Student: What is the target, and how does the starting design sit on it? Here are the sequences.

Target, the UPF0298 protein FRX51_05115: MFERQKRLGLLVYLYYNRDAKKLSQYGDKIYHSKKMRYLLLYVNAEGAEQILAEISQLNYVKTVLPSYFTDINQEFVGNLQE

Starting antibody Fv: VH: QVQLKQSGPGLVQPSQSLSITCTVSGFSLTDNAIHWVRQSPGKGLEWLGVIWQDDRTHYNTPFTSRLSINKDNSKSQVFFKMNSLQSNDTAIYYCARIVGDEDENEDYWGQGTLVTVSA VL: DILLTQSPVILSVSPGERVSFSCRASQSIDDDLHWYQQRTNGSPRLLIKYASELADGIPSRFSGSGSGTDFTLSINSVESEDIADYYCQQIWGVPWTFGAGTKLELK

Predicted starting complex, target first:
Amino acid sequence: MFERQKRLGLLVYLYYNRDAKKLSQYGDKIYHSKKMRYLLLYVNAEGAEQILAEISQLNYVKTVLPSYFTDINQEFVGNLQE
Amino acid sequence: QVQLKQSGPGLVQPSQSLSITCTVSGFSLTDNAIHWVRQSPGKGLEWLGVIWQDDRTHYNTPFTSRLSINKDNSKSQVFFKMNSLQSNDTAIYYCARIVGDEDENEDYWGQGTLVTVSA
Amino acid sequence: DILLTQSPVILSVSPGERVSFSCRASQSIDDDLHWYQQRTNGSPRLLIKYASELADGIPSRFSGSGSGTDFTLSINSVESEDIADYYCQQIWGVPWTFGAGTKLELK
């Protein structure tokens, strides 16, 4: 038996969309809105505060916000159809 | 037509401050960042810093203590100020809108301001 | 800081010849490299964005290739108006850095 690792979402707002590729080292890229210039990253909850602080100091990052869906189980992610 | 037009002094004495105004037309400073680059015989082209759409700035590390970039969005003007100039600060100083994303297809540079720091 | 090394320092050619300019990065920068032309007394002007994409208004005789650390700018048939200095710039990481340039001149 192994324990499911809790994940947290981070909304990383960027000045340039092309800088999103540099954020892969911090977590899993889930969604990139090119129109709104943000990347949704999922990171392990363990150490998430330190990761958020590190990303916030990056010179190409505008701001980082916690996602409202930080407590959602990844297995229960439904898609709304058009 | 996109244009960046620079003004400011050409001759500066040692330890004095440099001030350059970059006036832009054909685009908005609320939608576009402005970068500053200088060109000298000793170091070639050198990126100095940026002022972002939201007025935040980032300066190249050697200049953080003496460089200040501000802007007035309503006047379409960016103000570059650098303190404590020495002879090795002699260069052509440019403001520019540099391509940073794939949907940008052209760059735009000011005409340059030759700054000479007397020995 | 990411170092860009351009070679050669000077290219001397006759009109109509093909020329190539080299730019090497001190670390991988993906395709985050721009090429600029600077004519005497002029400001830099973008030729190629992202290693290989032609900028608006640039003649098709210009092309770029490469990724990672090794990049090439080419002019397939040099015209007299192409006499200028050519610079590469990386936009992978701040501070953005430039190569020292290659001068293109006529024989």

Tutor: Structures and binding changes alike are computed predictions, not measurements. Numbering runs sequentially along each chain.

Heavy-chain H35, W52, D54 and R56, with light-chain W96, gather around the target's loop tyrosines, Y15 and Y16. Heavy-chain D101 and E102 and light-chain D30, D31 and D32 face a basic patch that includes the target's helical R18 and K21. Light-chain W92 lies against target K21 and K22, while heavy-chain H58 and light-chain V94 meet target N59.

Student: If the binder carried heavy-chain W52F, would its binding get stronger?

Tutor: No, predicted binding stays about the same. In CDR-H2, phenylalanine rests against the target's Y15 and Y16 just as tryptophan does, so a smaller aromatic ring seems sufficient. The starting design remains the running best.

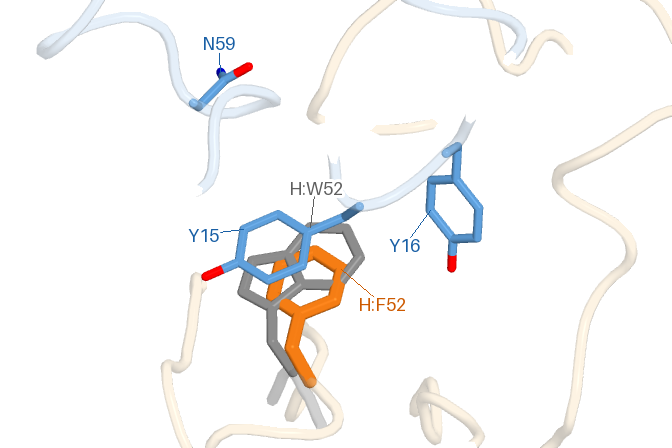
Heavy-chain W52F beside target Y15, Y16 and N59, with the old side chain gray, the new one orange and target residues blue. Each close-up shows one of several predicted models, with close polar atoms joined by dashes; the text goes by what most predictions agree on, which may be fewer bonds.

Student: Tell me plainly whether light-chain D30E helps or harms binding.

Tutor: Neither, really, according to the prediction. The longer acid in CDR-L1 keeps the salt bridge to the target's K21 and also leans against that lysine, to no evident benefit. D30 stays.

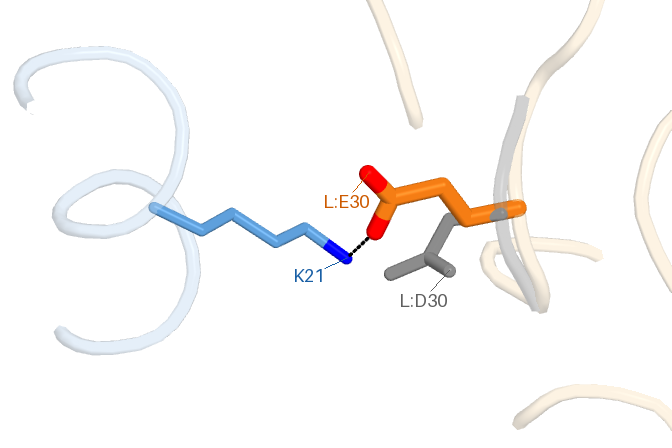
Light-chain D30E with target K21.

Student: What does heavy-chain W52D do to the strength of the complex?

Tutor: It is predicted to weaken it greatly, and the mutant cannot be placed reliably on the target. A small charged group probably makes a poor replacement for a ring covering the target's Y15 and Y16. W52 stays.

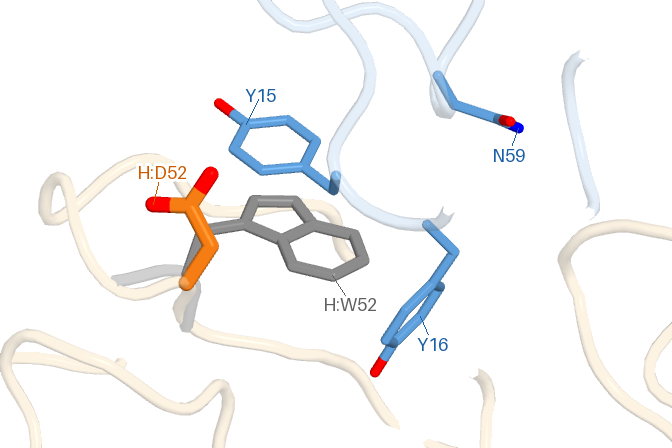
Heavy-chain W52D laid onto the earlier design's pose, with target Y15, Y16 and N59.

Student: Does the light-chain I91D mutant bind more tightly than the running best?

Tutor: No, it is expected to bind less tightly. This CDR-L3 isoleucine only grazes the target's K22. In the mutant, the backbone at 91 hydrogen-bonds to that lysine, and light-chain D32 gains a salt bridge to it. Those gains don't explain the decline; perhaps isoleucine supports the loop's shape. It stays.

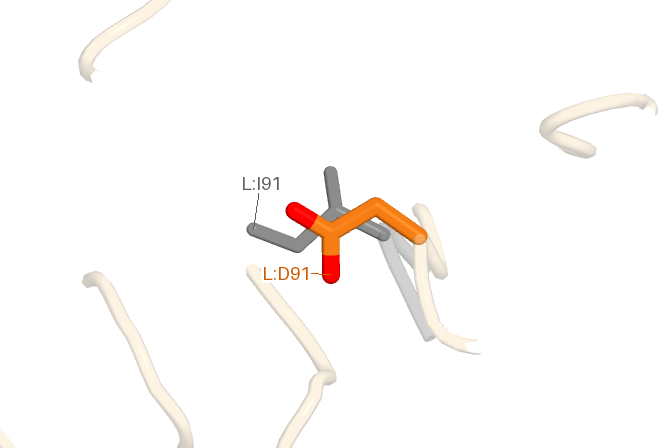
Light-chain I91D, with no target residue close enough to be drawn.

Student: My colleague thinks heavy-chain R56A binds more poorly than the running best. Is that true?

Tutor: No, predicted binding is comparable. The CDR-H2 arginine hydrogen-bonds to the target's Y15 and K62 backbone, whereas alanine just brushes Y15. Meanwhile the light-chain V94 backbone gains a hydrogen bond to target N59. The arginine's bonds look dispensable or offset, and the running best is unchanged.

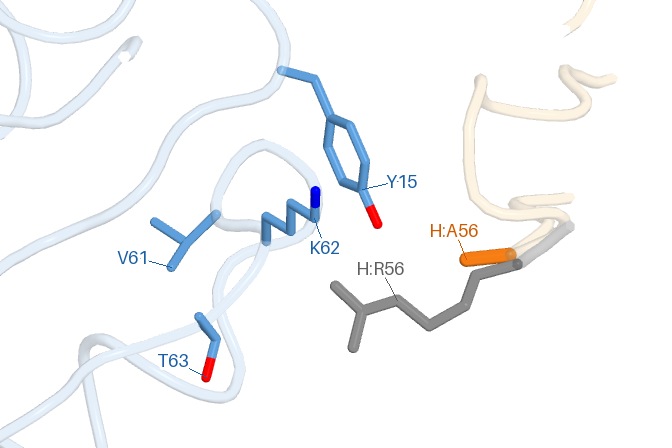
Heavy-chain R56A with target Y15, V61, K62 and T63.

Student: Would heavy-chain W52Y+R56Y make binding stronger?

Tutor: No, it is modelled as about the same. Both tyrosines lie against the target's Y15, but position 52 loses target Y16 and position 56 loses its hydrogen bonds. That fits a tolerance for different rings at 52, though the two effects could be cancelling. Neither is kept.

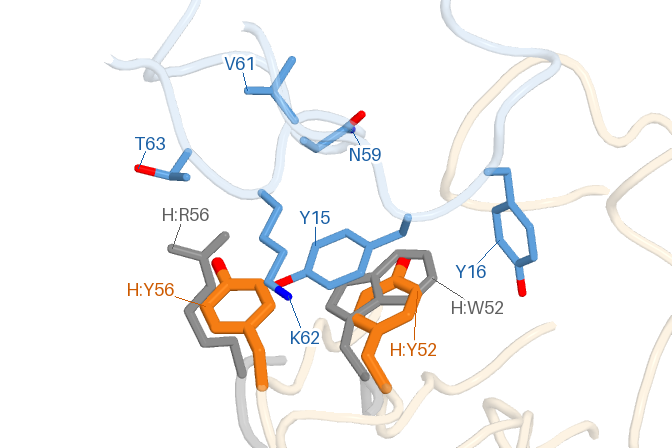
Heavy-chain W52Y+R56Y with target Y15, Y16, N59, V61, K62 and T63.

Student: Does heavy-chain E102T + light-chain D32N help or harm?

Tutor: It harms predicted binding badly, leaving no dependable pose. In the running best, both acids form salt bridges with the target's R18, and light-chain D32 also pairs with target K21. Neutral replacements probably leave that basic patch poorly matched, but the blame cannot be divided between them. Both acids stay.

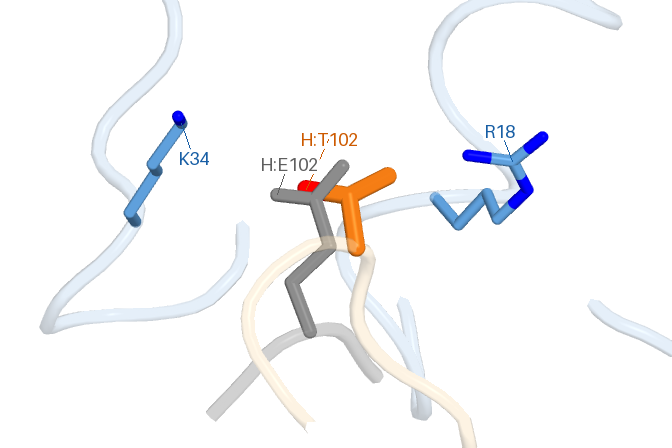
Heavy-chain E102T with target R18 and K34.

Student: What does light-chain G93D do to the complex's strength?

Tutor: Nothing notable is predicted. The CDR-L3 glycine skims the target's K22, and aspartate extends that faint contact to target N59 and Y60 without forming a salt bridge. Merely putting an acid near a lysine seems insufficient, so glycine stays.

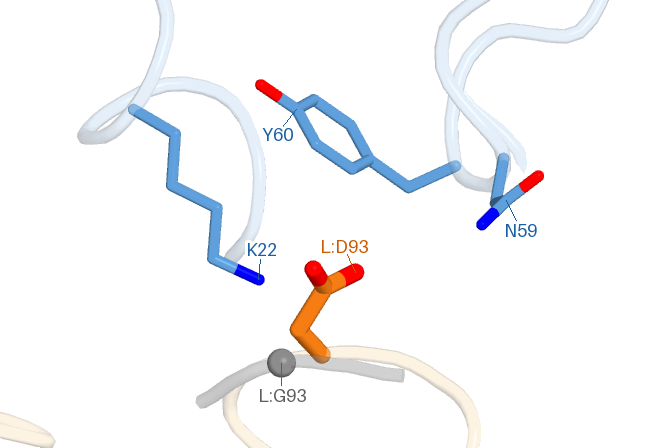
Light-chain G93D with target K22, N59 and Y60.

Student: Does the mutant with heavy-chain D54S + light-chain Y50L bind more tightly than the running best?

Tutor: No, just as tightly, by prediction. In CDR-H2, serine preserves the hydrogen bond to the target's Y15 but no longer nestles against Y15 and K62. In CDR-L2, leucine lies along target R18 as tyrosine does. Both seem adequate stand-ins, but neither is adopted.

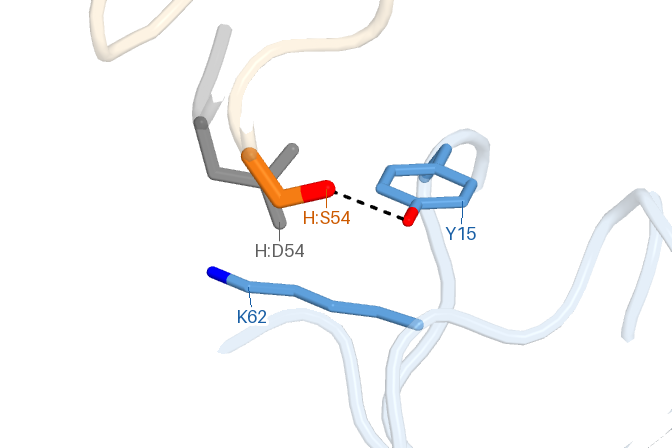
Heavy-chain D54S with target Y15 and K62.

Student: My colleague expects poorer binding from heavy-chain D101A. What is your opinion?

Tutor: The prediction agrees with your colleague. This CDR-H3 aspartate fits against the target's Y16 and N17, hydrogen-bonds to the backbone of N17 and R18, and forms a salt bridge with R37. Alanine retains only glancing contact with target Y16 and R37.

Heavy-chain E102 also loses its bridge to target R18, and light-chain W92 slips off target K21. The aspartate therefore seems to steady the surrounding interface, and it stays.

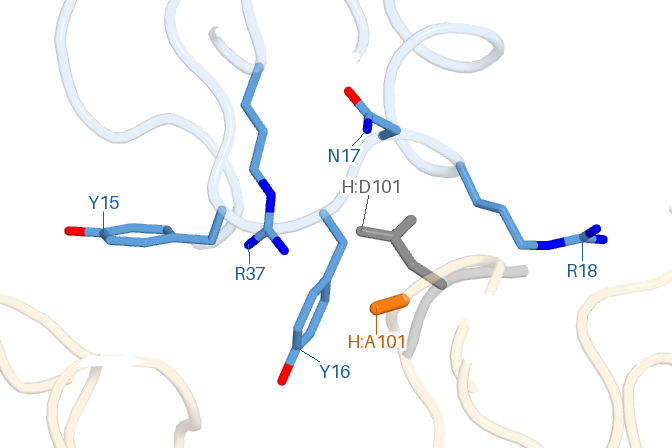
Heavy-chain D101A with target Y15, Y16, N17, R18 and R37.

Student: If the binder carried heavy-chain Q53W+D101I, would binding strengthen?

Tutor: No, it is predicted to weaken sharply, with no trustworthy placement of the binder. Isoleucine's side chain cannot accept hydrogen bonds from the target's backbone as D101 does. Tryptophan also adds bulk in CDR-H2, where glutamine only brushes target Y15 and R37. Either or both may be responsible, and neither is kept.

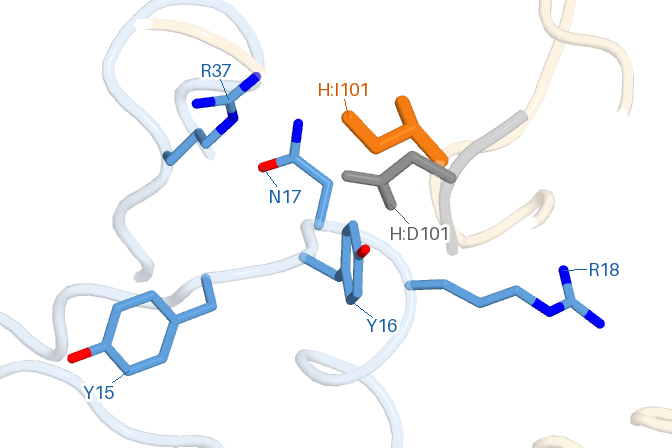
Heavy-chain D101I with target Y15, Y16, N17, R18 and R37.

Student: Plainly, does heavy-chain W52S+I98L help or harm?

Tutor: It harms computed binding. Serine still meets the target's Y15 but not Y16, and leucine in CDR-H3 gives up isoleucine's faint contact with Y16. Heavy-chain H35 and light-chain W96 also lose hold of that tyrosine, and heavy-chain D54 leaves target K62. This fits a need for a ring at 52, although I98L may contribute. Both are dropped.

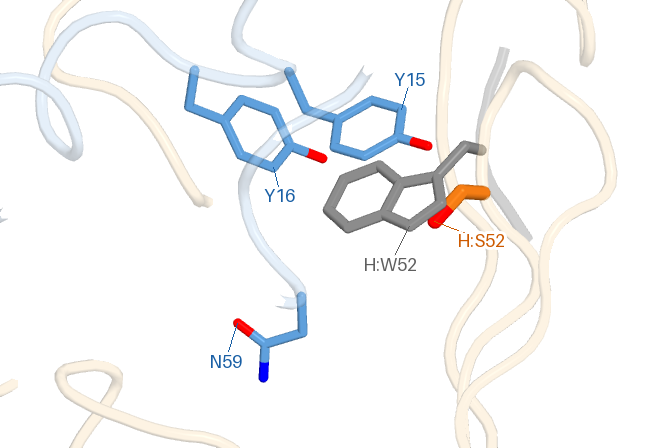
Heavy-chain W52S with target Y15, Y16 and N59.

Student: How does heavy-chain H58T affect the strength of the complex?

Tutor: Its predicted strength hardly moves. The CDR-H2 histidine rests against the target's N59, while threonine makes no lasting contact with the target. That contact apparently contributes little, and the running best is unchanged.

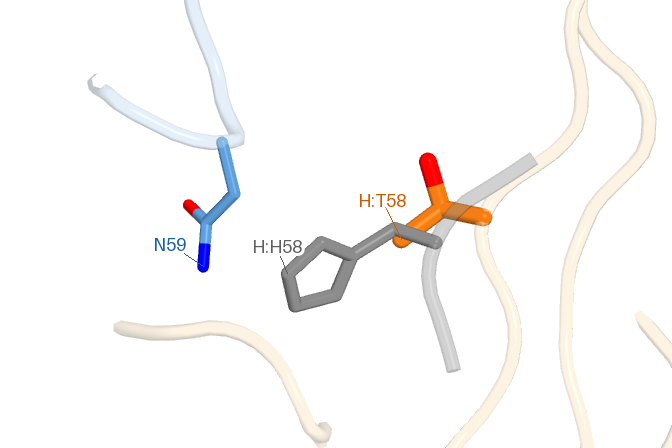
Heavy-chain H58T with target N59.

Student: Does heavy-chain D54T+D101Q bind more tightly than the running best?

Tutor: No, far less tightly in the prediction. Threonine keeps the hydrogen bond to the target's Y15 and the contact with K62. Glutamine hydrogen-bonds to target N17 and the backbone of Y15 and N17, and lies against Y16 and R37, but lacks aspartate's R18 backbone bond and R37 salt bridge.

The heavy-chain D31 backbone gains a bond to target R37, while heavy-chain R56 and H58 let go of target K62 and N59, respectively. I suspect the longer, neutral glutamine shifts the fit, but the pairing leaves that uncertain. Neither is kept.

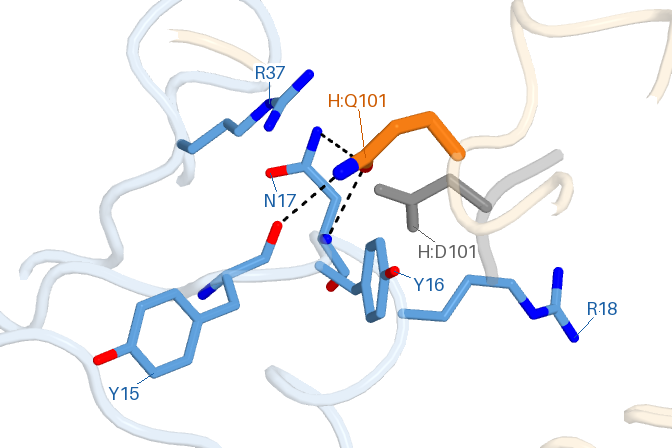
Heavy-chain D101Q with target Y15, Y16, N17, R18 and R37.

Student: Is my colleague right that heavy-chain R56K+E104D binds more poorly?

Tutor: No, the two designs are expected to bind comparably. Lysine keeps the hydrogen bond to the target's K62 backbone and loses the one to Y15, while the light-chain V94 backbone gains one to target N59. Neither acid at CDR-H3 position 104 engages the target consistently. The starting design is still the running best.

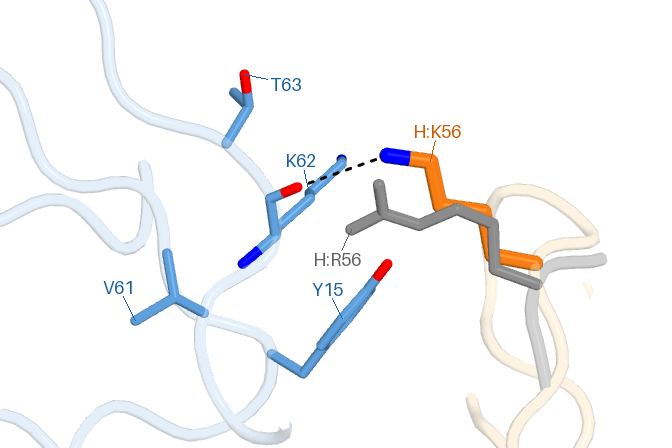
Heavy-chain R56K with target Y15, V61, K62 and T63.

Student: Would binding get stronger with heavy-chain Q53D+R56K?

Tutor: Yes, it is predicted to get stronger. Where glutamine only grazes the target's Y15 and R37, aspartate forms a salt bridge with K62, on a target strand. Heavy-chain K56 again bonds to that residue's backbone and not to target Y15.

Since R56K makes little difference alongside E104D, the new charge pair is the likelier cause, although Q53D never appears alone. Both substitutions carry forward as the new running best.

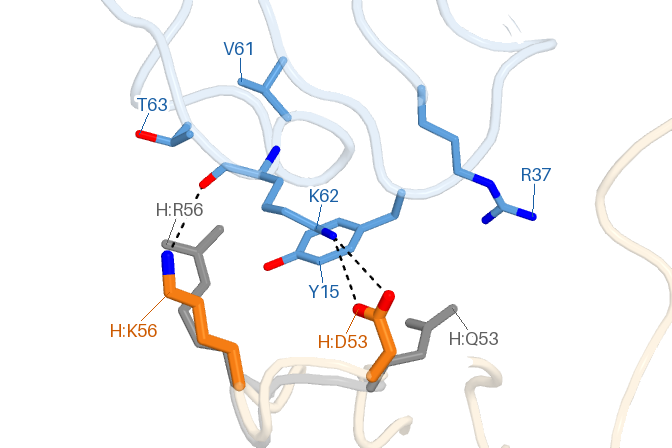
Heavy-chain Q53D+R56K with target Y15, R37, V61, K62 and T63.

Student: Tell me plainly whether adding light-chain V94L helps or harms.

Tutor: It helps predicted binding relative to the running best. Valine and leucine at this CDR-L3 position both sit against the target's N59, so the contacts alone don't explain the gain. Leucine's longer reach may give a snugger fit. It is kept.

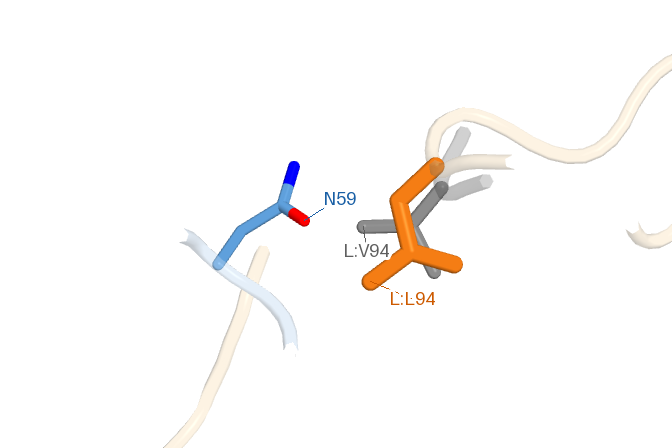
Light-chain V94L with target N59.

Student: Which design comes out best overall?

Tutor: The one with heavy-chain Q53D+R56K and light-chain V94L. Its predicted binding is far stronger than the start's, and its interface is modelled with confidence.

Final design: VH: QVQLKQSGPGLVQPSQSLSITCTVSGFSLTDNAIHWVRQSPGKGLEWLGVIWDDDKTHYNTPFTSRLSINKDNSKSQVFFKMNSLQSNDTAIYYCARIVGDEDENEDYWGQGTLVTVSA VL: DILLTQSPVILSVSPGERVSFSCRASQSIDDDLHWYQQRTNGSPRLLIKYASELADGIPSRFSGSGSGTDFTLSINSVESEDIADYYCQQIWGLPWTFGAGTKLELK

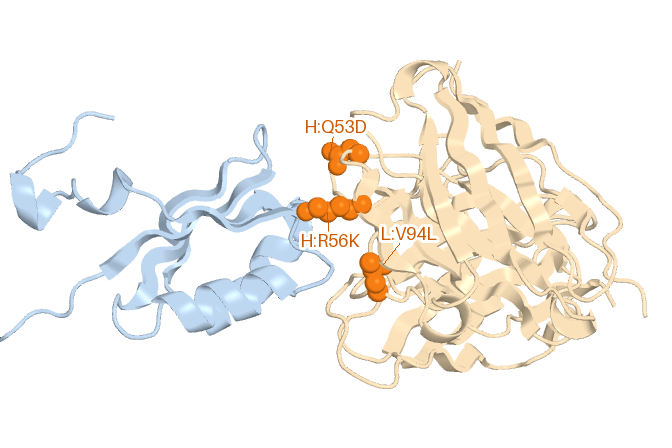
The whole final complex, with the target pale blue, the binder pale orange and side chains that differ from the start as orange spheres.

Student: So what does this target want from a binder?

Tutor: The predictions favor an aromatic ring at heavy-chain 52 against the target's tyrosine loop, with heavy-chain H35 and light-chain W96 holding target Y16. They favor aspartate at heavy-chain 101, probably for its fit to the target's N17 and R18 backbone, since the final design does without its salt bridge to target R37.

They also favor acids facing the target's R18 and K21, notably the pair at heavy-chain 102 and light-chain 32. Aspartate at heavy-chain 53, accompanied by lysine at 56, suits target K62, and leucine at light-chain 94 suits target N59. Heavy-chain 56 and 58 and light-chain 30 and 93 look more forgiving.

They argue against small polar residues at heavy-chain 52, replacing heavy-chain D101, neutralizing heavy-chain E102 and light-chain D32 together, and putting aspartate at light-chain 91. Even on this basic surface, an added acid seems to pay only where it finds a well-placed partner.